A tyrosine on one helix of CheY, the response regulator of bacterial chemotaxis, stood out at a site otherwise built largely from valines, alanines and exposed strand backbone. The binder modelled against it was a 63-residue miniprotein. All structures here were computed, and every effect on binding was inferred from how those models scored, with nothing measured.

Target sequence: MTDQPDSTVLIEHALSAARHHVVTVIRPDDDLCFYARQARPDAVVASLAAPDPAVVQQLEQLSRECPLPVVVFTERSDNAPLRAAVKAGVSAYVVDGLEAERVEPVLQTALARFREFQALRQERDAAVMELAERKLVERAKGILMRRRNLPENVAYTALRKMAMDRGKRLAEVAESIVTAEEALAQG

Starting binder: SFDIDDYLRRHRRYSIFFFFPTDGDSGEARERLRRFLRFLYDEAEDDEEDREFYRYLLRRYLA

A model of the two together, with the target as the first chain:
């Protein structure tokens, strides 16, 4: 071990010293996506001194199908397939070797960046959903106003009462009204 | 007792790790790890050395 550092042992030691749990995936031809779905780890760490194309392909597939941070330590800076597997904002890799003191900081950076990316995505998805739900509520109000000859505030109060009585969200009741109106108009 | 360094050196090409946080407040991550290690143990029925490795990890994390 003195002048021939074993990257697998070095990574395990660095993570154990930081009091993190680590489980090794035993075989390169294992289905990484399948095992990642079973395990639901918070991150995947790989040490690839000379990346096997099959392993790189699995890491790329993992990146597409399982939204997890993937950190790759390698000694080869010019590996195009490896670069394709590492996406900006969700993964990181170190080119010029593996030092024990760099393992945990790199991993923490990758985790933090991934969490920020997911938070932004969730915020955007929530805003899109809120807008869609608001449109459904406005349409349902319009339907009630027209069909029951109600002022806007009374139609809205009726929608809220319907939601409360059914134990449903306002948007759910609104969607039912809109869907029913569209079905009747289509015949 | 089980020599994890020797095991990892002999299985160097298996250099992919799943990371589970151990920040001490959650049973969920610990339970996911336990279930996964048990699953790997059961899958390794023909490889006693791998089974010893998974057993070692189970004791290390769940003791």
């Amino acid at each position: 071990m003195t002048d021939q550092p074993d990257s697998t042992v070095l990574i395990e030691h660095a993570l154990s010293a930081a009091r993190h749990h680590v489980v090794t995936v035993i075989r390169p031809d294992d289905d990484l996506c399948f095992y990642a779905r079973q395990a639901r780890p918070d991150a995947v760490v790989a040490s690839l001194a000379a990346p096997d194309p099959a392993v790189v392909q699995q890491l790329e597939q993992l990146s597409r199908e399982c939204p997890l941070p993937v950190v790759v330590f390698t000694e080869r800076s010019d590996n195009a397939p490896l670069r394709a597997a590492v996406k900006a904002g969700v993964s990181a890799y170190v080119v010029d070797g593996l030092e024990a003191e760099r393992v945990e900081p790199v991993l923490q950076t990758a985790l933090a960046r991934f969490r920020e990316f997911q938070a932004l995505r969730q915020e955007r998805d929530a805003a899109v959903m809120e807008l869609a739900e608001r449109k459904l509520v406005e349409r349902a109000k319009g339907i009630l106003m027209r069909r029951r000859n109600l002022p806007e505030n009374v139609a809205y109060t009726a929608l809220r009462k319907m939601a409360m009585d059914r134990g449903k969200r306002l948007a759910e009741v609104a969607e039912s009204i809109v869907t029913a109106e569209e079905a009747l108009a289509q015949g | 007792s089980f020599d994890i360094d020797d095991y990892l050196r002999r299985h160097r090409r298996y250099s992919i790790f799943f990371f589970f946080p151990t920040d001490g407040d959650s049973g969920e991550a610990r339970e996911r790890l336990r279930r996964f290690l048990r699953f790997l143990y059961d899958e390794a029925e023909d490889d006693e050395e791998d089974r010893e490795f998974y057993r070692y990890l189970l004791r290390r994390y769940l003791a």

The binder's only strand, Tyr14 to Phe19, lay between two target strands and hydrogen-bonded to the backbone of both. Its second helix covered that tyrosine, the target's Tyr35, while its first and third helices reached the target helix bearing Glu12. The starting design served as the current lead until a mutant outranked it. Mutated residues below always belong to the binder, and the residues they contact belong to the target.

The first mutant combined Arg9Ala and Leu33Ile. Arg9 had only grazed the target's Asp6 and Val9, and Leu33 had rested on His21. It ranked worse. Both replacements made much the same contacts, but the binder's Arg32 lost its salt bridge to the target's Asp42. Isoleucine and its branched β-carbon suit a helix less well than leucine, which may have nudged the second helix.

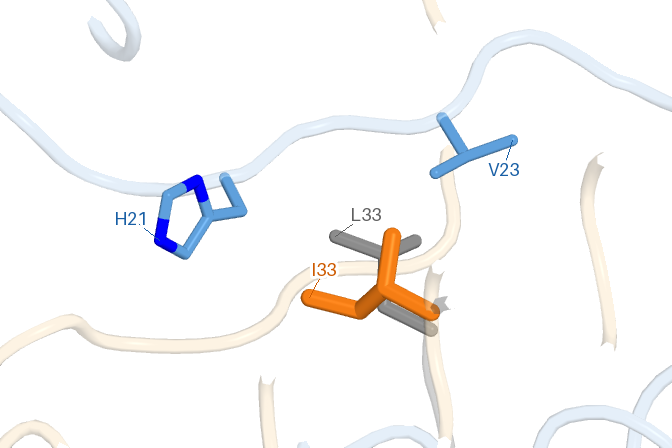
Leu33Ile beside the target's His21 and Val23, with the old side chain gray, the new one orange and target residues blue. Each close-up shows one of several predicted models, with close polar atoms joined by dashes; some don't hold up in repeat predictions, and the text doesn't count them.

Tyr7Phe and Tyr61Phe each removed a hydroxyl. Tyr7 had no lasting contact, whereas Tyr61 lay against the target's His21 and hydrogen-bonded to the Val22 backbone. Predicted binding was essentially unchanged, and the current lead stayed. Phe61 still covered His21 and made a backbone hydrogen bond with it, so the hydroxyl appeared dispensable.

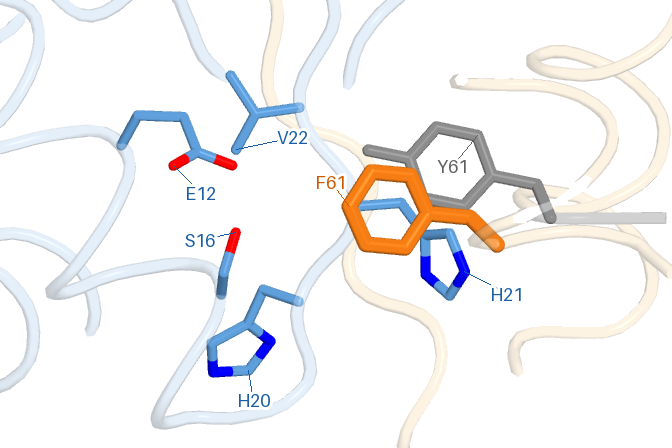
Tyr61Phe with the target's His20, His21 and Val22.

Ile16Pro and Phe17Pro fell in the strand. Ile16 had paired with the backbone of the target's Val25 and touched Leu32; Phe17 had paired with Val45 and nestled among Thr8, Ile11 and Val22. The mutant was predicted to diminish binding severely, and no reliable complex emerged. Proline has no amide hydrogen to donate, so two in succession probably broke the pairing on both edges.

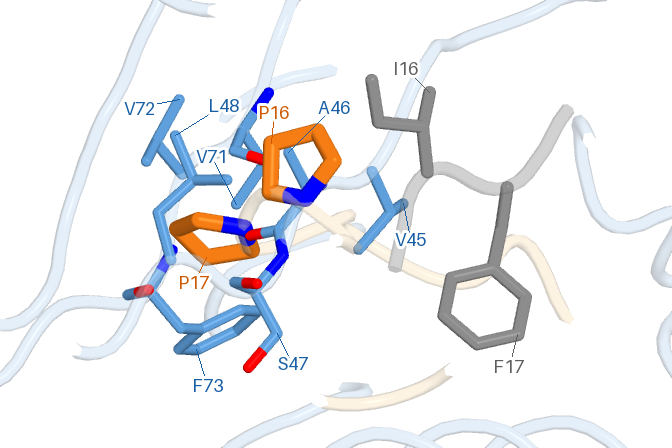
Ile16Pro and Phe17Pro laid onto the earlier pose, near the target's Val45, Ala46 and Ser47.

Next came Asp5Val with Phe18Lys. Asp5 had hydrogen-bonded to the target's His13, and Phe18 had filled a pocket lined by Val25, Tyr35, Ala36, Ala39, Pro41 and Val44. Expected affinity fell sharply, and the binder could not be placed with confidence. Burying a charge in that nonpolar pocket was the likelier cause, though the mutations were not separated.

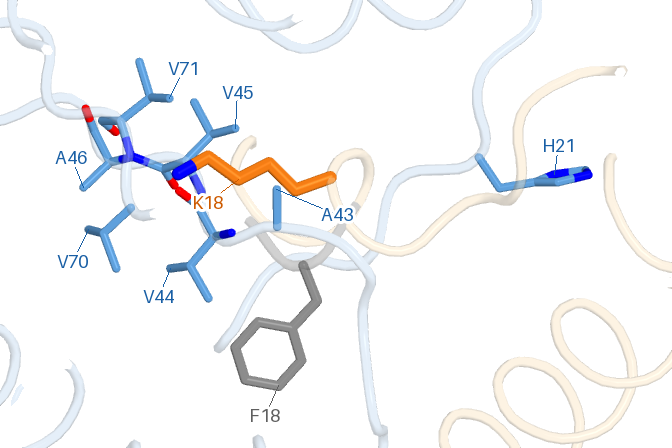
Phe18Lys laid onto the earlier pose, near the target's Ala43, Val44 and Val45.

Phe18Tyr altered the same pocket residue, together with Phe53Thr and Tyr61Val. Phe53 had just brushed the target's Thr24, and Tyr61 had engaged His21 and Val22. This mutant ranked far worse, with no trustworthy placement. The pocket may have lacked both room and a partner for a hydroxyl, while losing two aromatics could have loosened the binder's third helix.

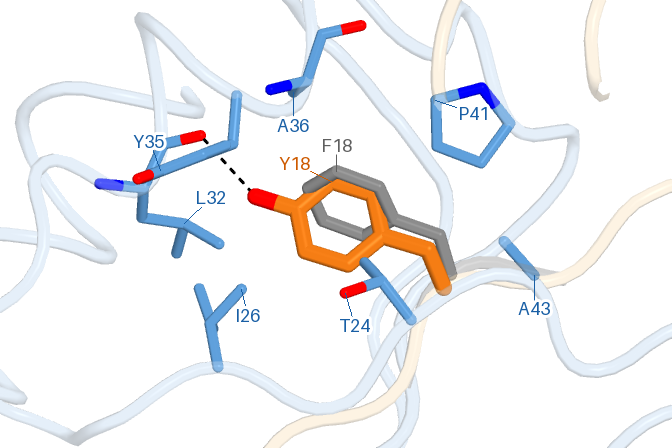
Phe18Tyr with the target's Leu32, Tyr35, Ala36 and Pro41.

Phe17Leu and Leu33His changed the ring beside the target's Thr8, Ile11, Val22 and Val45, and the leucine on His21. Together they were expected to reduce affinity greatly, and the docking became uncertain. Leucine may have underfilled the ring's space, or polar histidine may have unsettled the second helix.

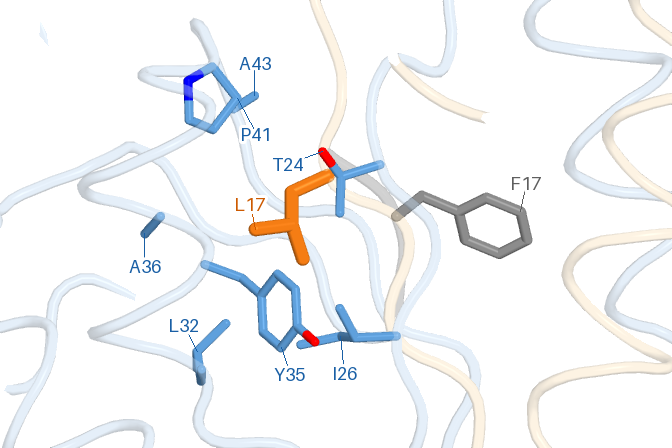
Phe17Leu with the target's Thr24, Ile26, Leu32 and Tyr35.

Phe19Ile and Phe20Leu sat at the end of the strand. Phe19 had contacted the target's Leu15, His20, Ala43 and Leu107, and Phe20 had leaned on Ala39 and Pro41. The pair was predicted to boost binding and became the current lead. Ile19 exchanged Leu107 for Val45 and Leu20 exchanged Pro41 for Val23, with their backbone hydrogen bonds intact. The binder's Arg13 also gained a backbone bond to the target's Ala49. Smaller side chains, one of them a strand-favoring isoleucine, plausibly let the strand seat better, although neither could be credited alone.

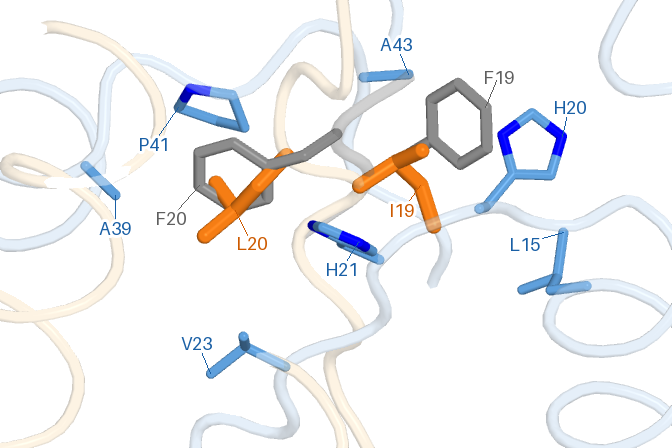
Phe19Ile and Phe20Leu among the target's Leu15, His20, Val23, Ala39 and Ala43.

On that background came Arg13Tyr, Ile19Trp and Arg60Asn. Arg13 had made the backbone bond to Ala49, Ile19 had sat between Leu15 and Val45, and Arg60 had formed a salt bridge with the target's Glu12 and a hydrogen bond with Ser16. Predicted binding dropped steeply, leaving no dependable model. Tryptophan was probably too bulky, and short, neutral asparagine could not replace the salt bridge.

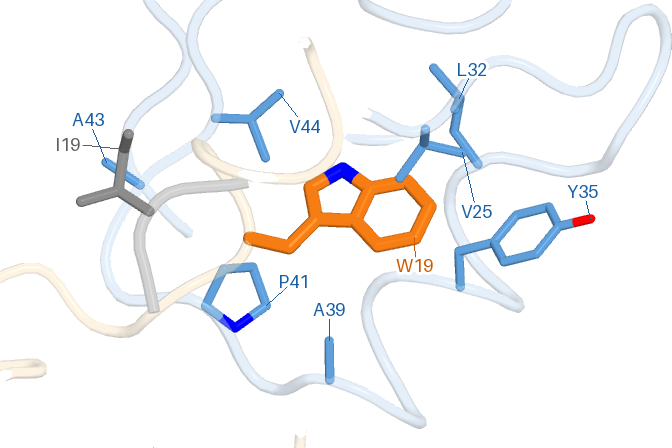
Ile19Trp laid onto the earlier pose, near the target's Pro41, Ala43 and Val44.

Ser15Leu, Ile19Leu and Glu43Asn followed. Ser15 had paired with the backbone of the target's Ser47, Ile19 with Asp42 and Ala43, and Glu43 had hydrogen-bonded to Tyr35. The mutant ranked much worse. Leu19 kept its pairing, but Leu15 lay against Thr8, Val23 and Val25 without the Ser47 bond, and Asn43 merely skimmed Phe34. Bulk at position 15 may have pried up the start of the strand, since the neighboring bond to Ala49 also vanished.

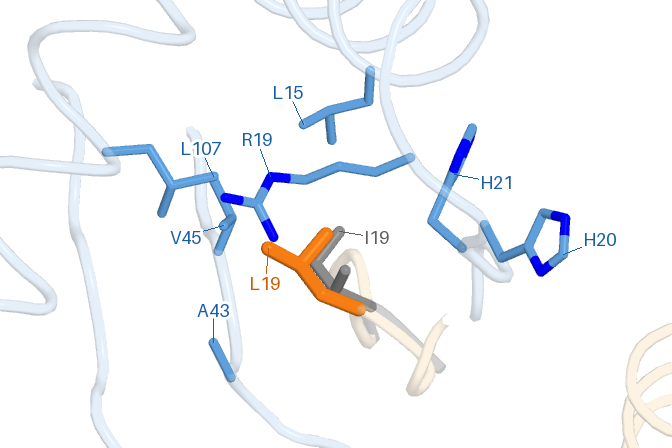
Ile19Leu with the target's Leu15, Ala43, Val45 and Leu107.

Ser15Ala revisited the partner of Ser47, alongside Leu37Pro, at a residue that had rested on the target's Val23. This combination was predicted to diminish binding. Ala15 preserved the backbone bond, and Pro37 still touched Val23. The contacts explained little, but a proline within the second helix could have strained it.

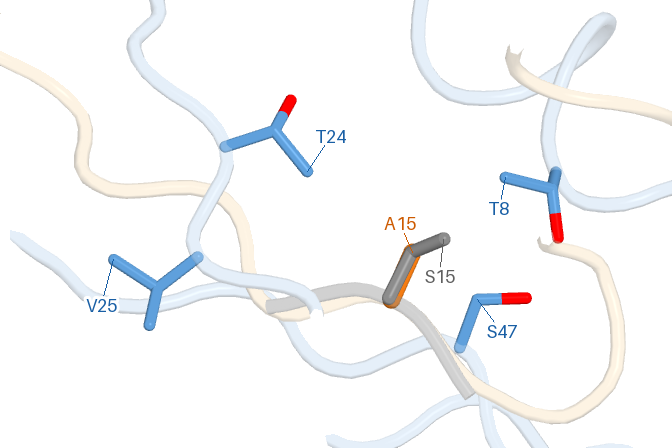
Ser15Ala with the target's Thr8, Thr24, Val25 and Ser47.

Asp5Ser, Leu37Arg and Glu43Arg replaced residues that had engaged the target's His13, Val23 and Tyr35, respectively. Affinity was expected to decline. Ser5 and Arg37 found no regular partner, and Arg43 hardly reached Tyr35. Two hydrogen bonds and a hydrophobic contact had gone, which probably accounted for the loss.

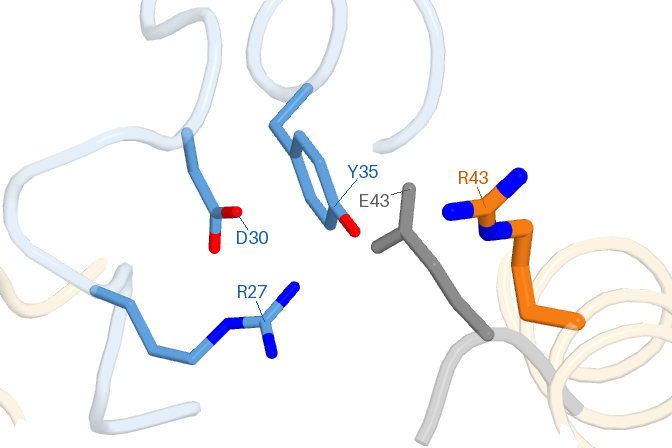
Glu43Arg with the target's Arg27, Asp30 and Tyr35.

Ile16Pro returned, this time with Pro21Val. Ile16 had bonded to the target's Val25 backbone and touched Leu32 and Ala46, while Pro21 had sat against Asp42. The result ranked worse, and the binder shifted. Pro16 now met Ser47, Leu48 and Val55, and Val21 took up backbone pairing with Asp42 and Ala43. The strand seemed to have slipped register, perhaps because proline could not pair at position 16 whereas valine could at 21.

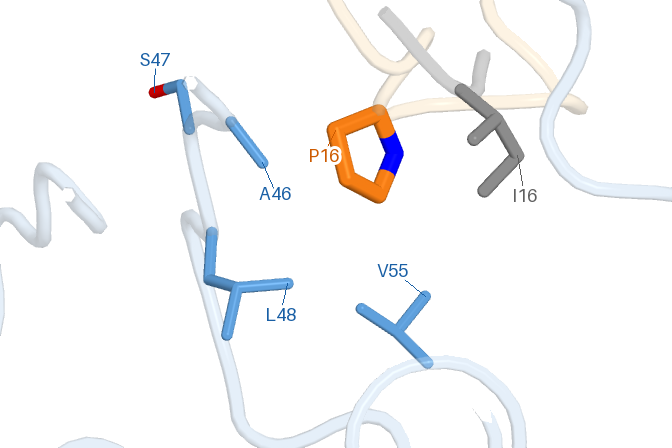
Ile16Pro with the old binder laid onto the new pose, near the target's Ala46, Ser47, Leu48 and Val55.

Ile19Phe and Pro21Ile changed the residues that had contacted the target's Leu15, His20, Ala43 and Val45, and Asp42, respectively. A large loss of binding was predicted, again in a shifted pose. Phe19 touched Val22 and Val45 but had lost its backbone pairing, and Ile21 lay on His20. Because the starting design had accommodated Phe19, suspicion fell on removing the proline, which may have marked where the strand should end.

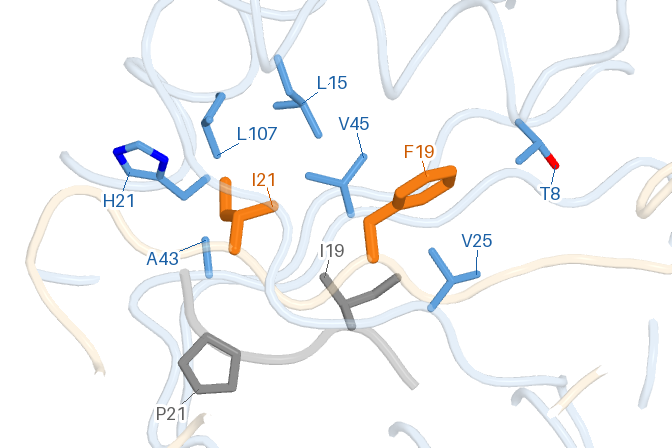
Ile19Phe and Pro21Ile with the old binder laid onto the new pose, near the target's Leu15, His21, Ala43 and Val45.

Asp25Leu, Phe36Tyr and Ala44Tyr were made together. Asp25 had no persistent contact and Ala44 scarcely met the target's Arg27, but Phe36 had wedged among Val23, Tyr35, Gln38 and Ala39. The mutant was expected to reduce affinity drastically, and its position was unresolved. A hydroxyl may have fitted poorly in that snug spot, though the bulk added at position 44 could also have interfered.

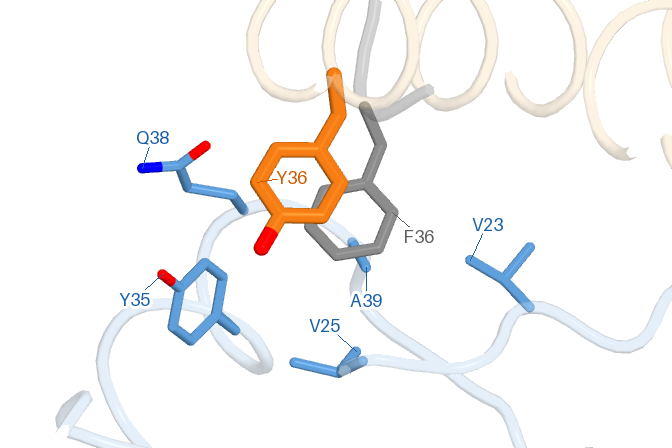
Phe36Tyr laid onto the earlier pose, among the target's Val23, Tyr35, Gln38 and Ala39.

Phe17Tyr, Phe18Met and Pro21Val altered both central rings and the proline on Asp42. Phe17 had faced the target's Thr8, Ile11 and Val45, and Phe18 had occupied the pocket by Tyr35. This mutant ranked far below the current lead and gave no credible complex. Methionine is hydrophobic, so shape may have mattered as well as polarity, but three simultaneous mutations left the cause open.

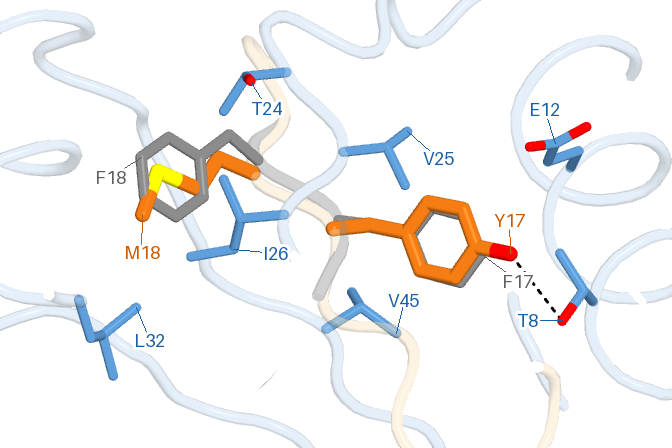
Phe17Tyr and Phe18Met with the target's Thr8, Glu12, Val25, Leu32 and Val45.

Leu33Pro, Glu43Tyr and Asp50Asn replaced the contact with the target's His21, the hydrogen bond to Tyr35 and a salt bridge to Arg27. They were predicted to diminish binding. Tyr43 lay on Tyr35 without hydrogen-bonding, while Pro33 and Asn50 kept only glancing contacts. Lost polar pairing and a proline in the helix were both plausible causes.

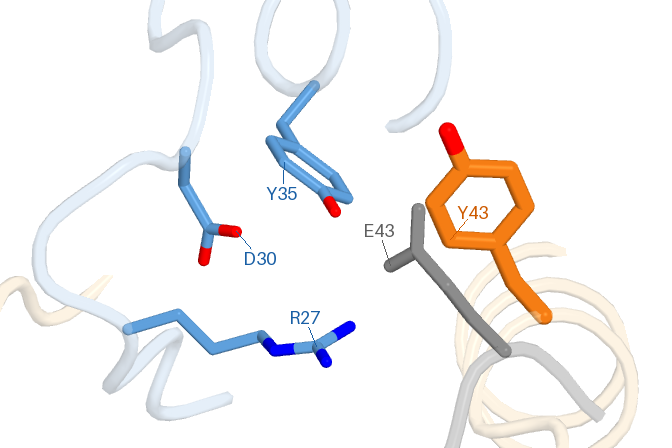
Glu43Tyr with the target's Arg27, Asp30 and Tyr35.

Arg12Lys accompanied Leu33His and Phe36Leu. Arg12 had lightly touched the target's Thr8 and Ala49, Leu33 had covered His21, and Phe36 had spanned Val23 to Ala39. The ranking was much worse. Lys12 gained a salt bridge to Asp6, but His33 moved to Ala39, Leu36 retained only Tyr35, and the binder's Ile16 lost its bond to the target's Val25. The new ion pair apparently could not offset poorer packing of the second helix.

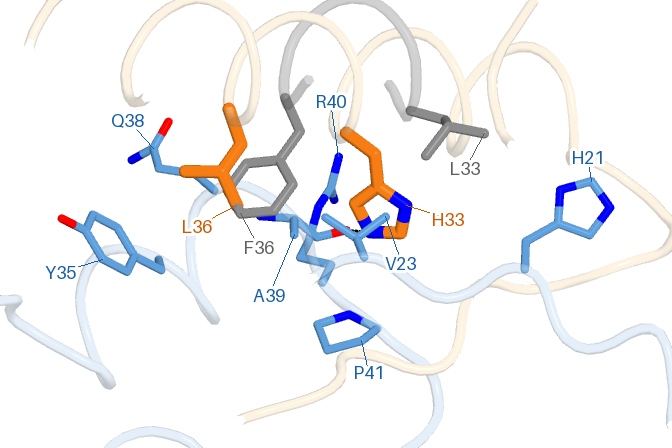
Leu33His and Phe36Leu with the target's His21, Val23, Tyr35 and Ala39.

His11Arg, Gly24Asp and Phe53Met lay toward the rim. His11 had touched the target's Ile26, Gly24 had no regular contact, and Phe53 had covered Thr24 and Ile26. This mutant was expected to enhance affinity and became the current lead. Met53 stayed on Thr24, Arg11 barely reached Ile26, and Asp24 remained free, while the binder's Asp50 settled onto Ile26. Flexible methionine may have eased the third helix into place, but the contacts offered no clear explanation.

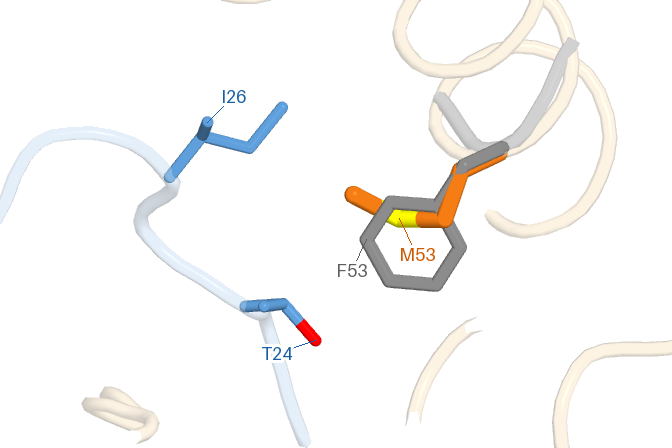
Phe53Met with the target's Thr24 and Ile26.

That mutant was the best overall. Carrying His11Arg, Phe19Ile, Phe20Leu, Gly24Asp and Phe53Met, it ranked far better than the start and had a confidently predicted interface.

Final binder: SFDIDDYLRRRRRYSIFFILPTDDDSGEARERLRRFLRFLYDEAEDDEEDREMYRYLLRRYLA

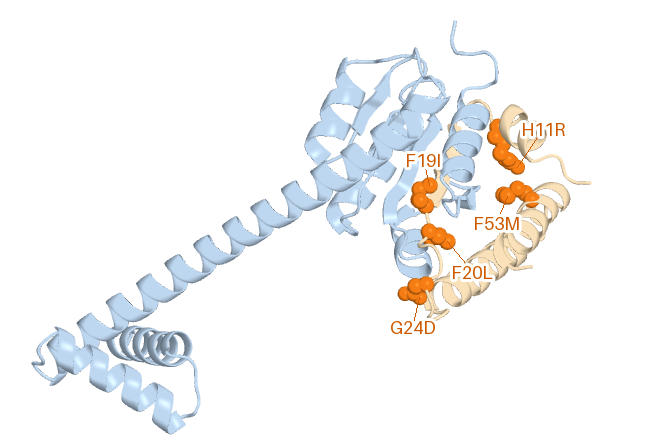
The whole final complex, with the target pale blue, the binder pale orange and side chains that differ from the start as orange spheres.

The predictions favored a binder strand paired on both edges, with the target's His21, Val23 and Val25 on one side and Asp42, Ala43, Val45 and Ser47 on the other. Along that strand they favored a small residue at 15, isoleucine at 16, phenylalanines at 17 and 18, and Ile19 with Leu20, followed by Pro21. The second helix did best with leucines at 33 and 37 over the target's His21 and Val23, and with Phe36 and Glu43 against Tyr35. At the rim, the best model paired the binder's Asp5 with the target's His13 and Arg60 with Glu12, and placed Met53 on Thr24.

The changes to avoid were prolines within the strand or second helix, charges or hydroxyls at positions 17, 18 and 36, smaller or more flexible substitutes for those rings, and extra bulk at 15 or 19. Every mutant carried several mutations, so these preferences remained inferences about predicted binding.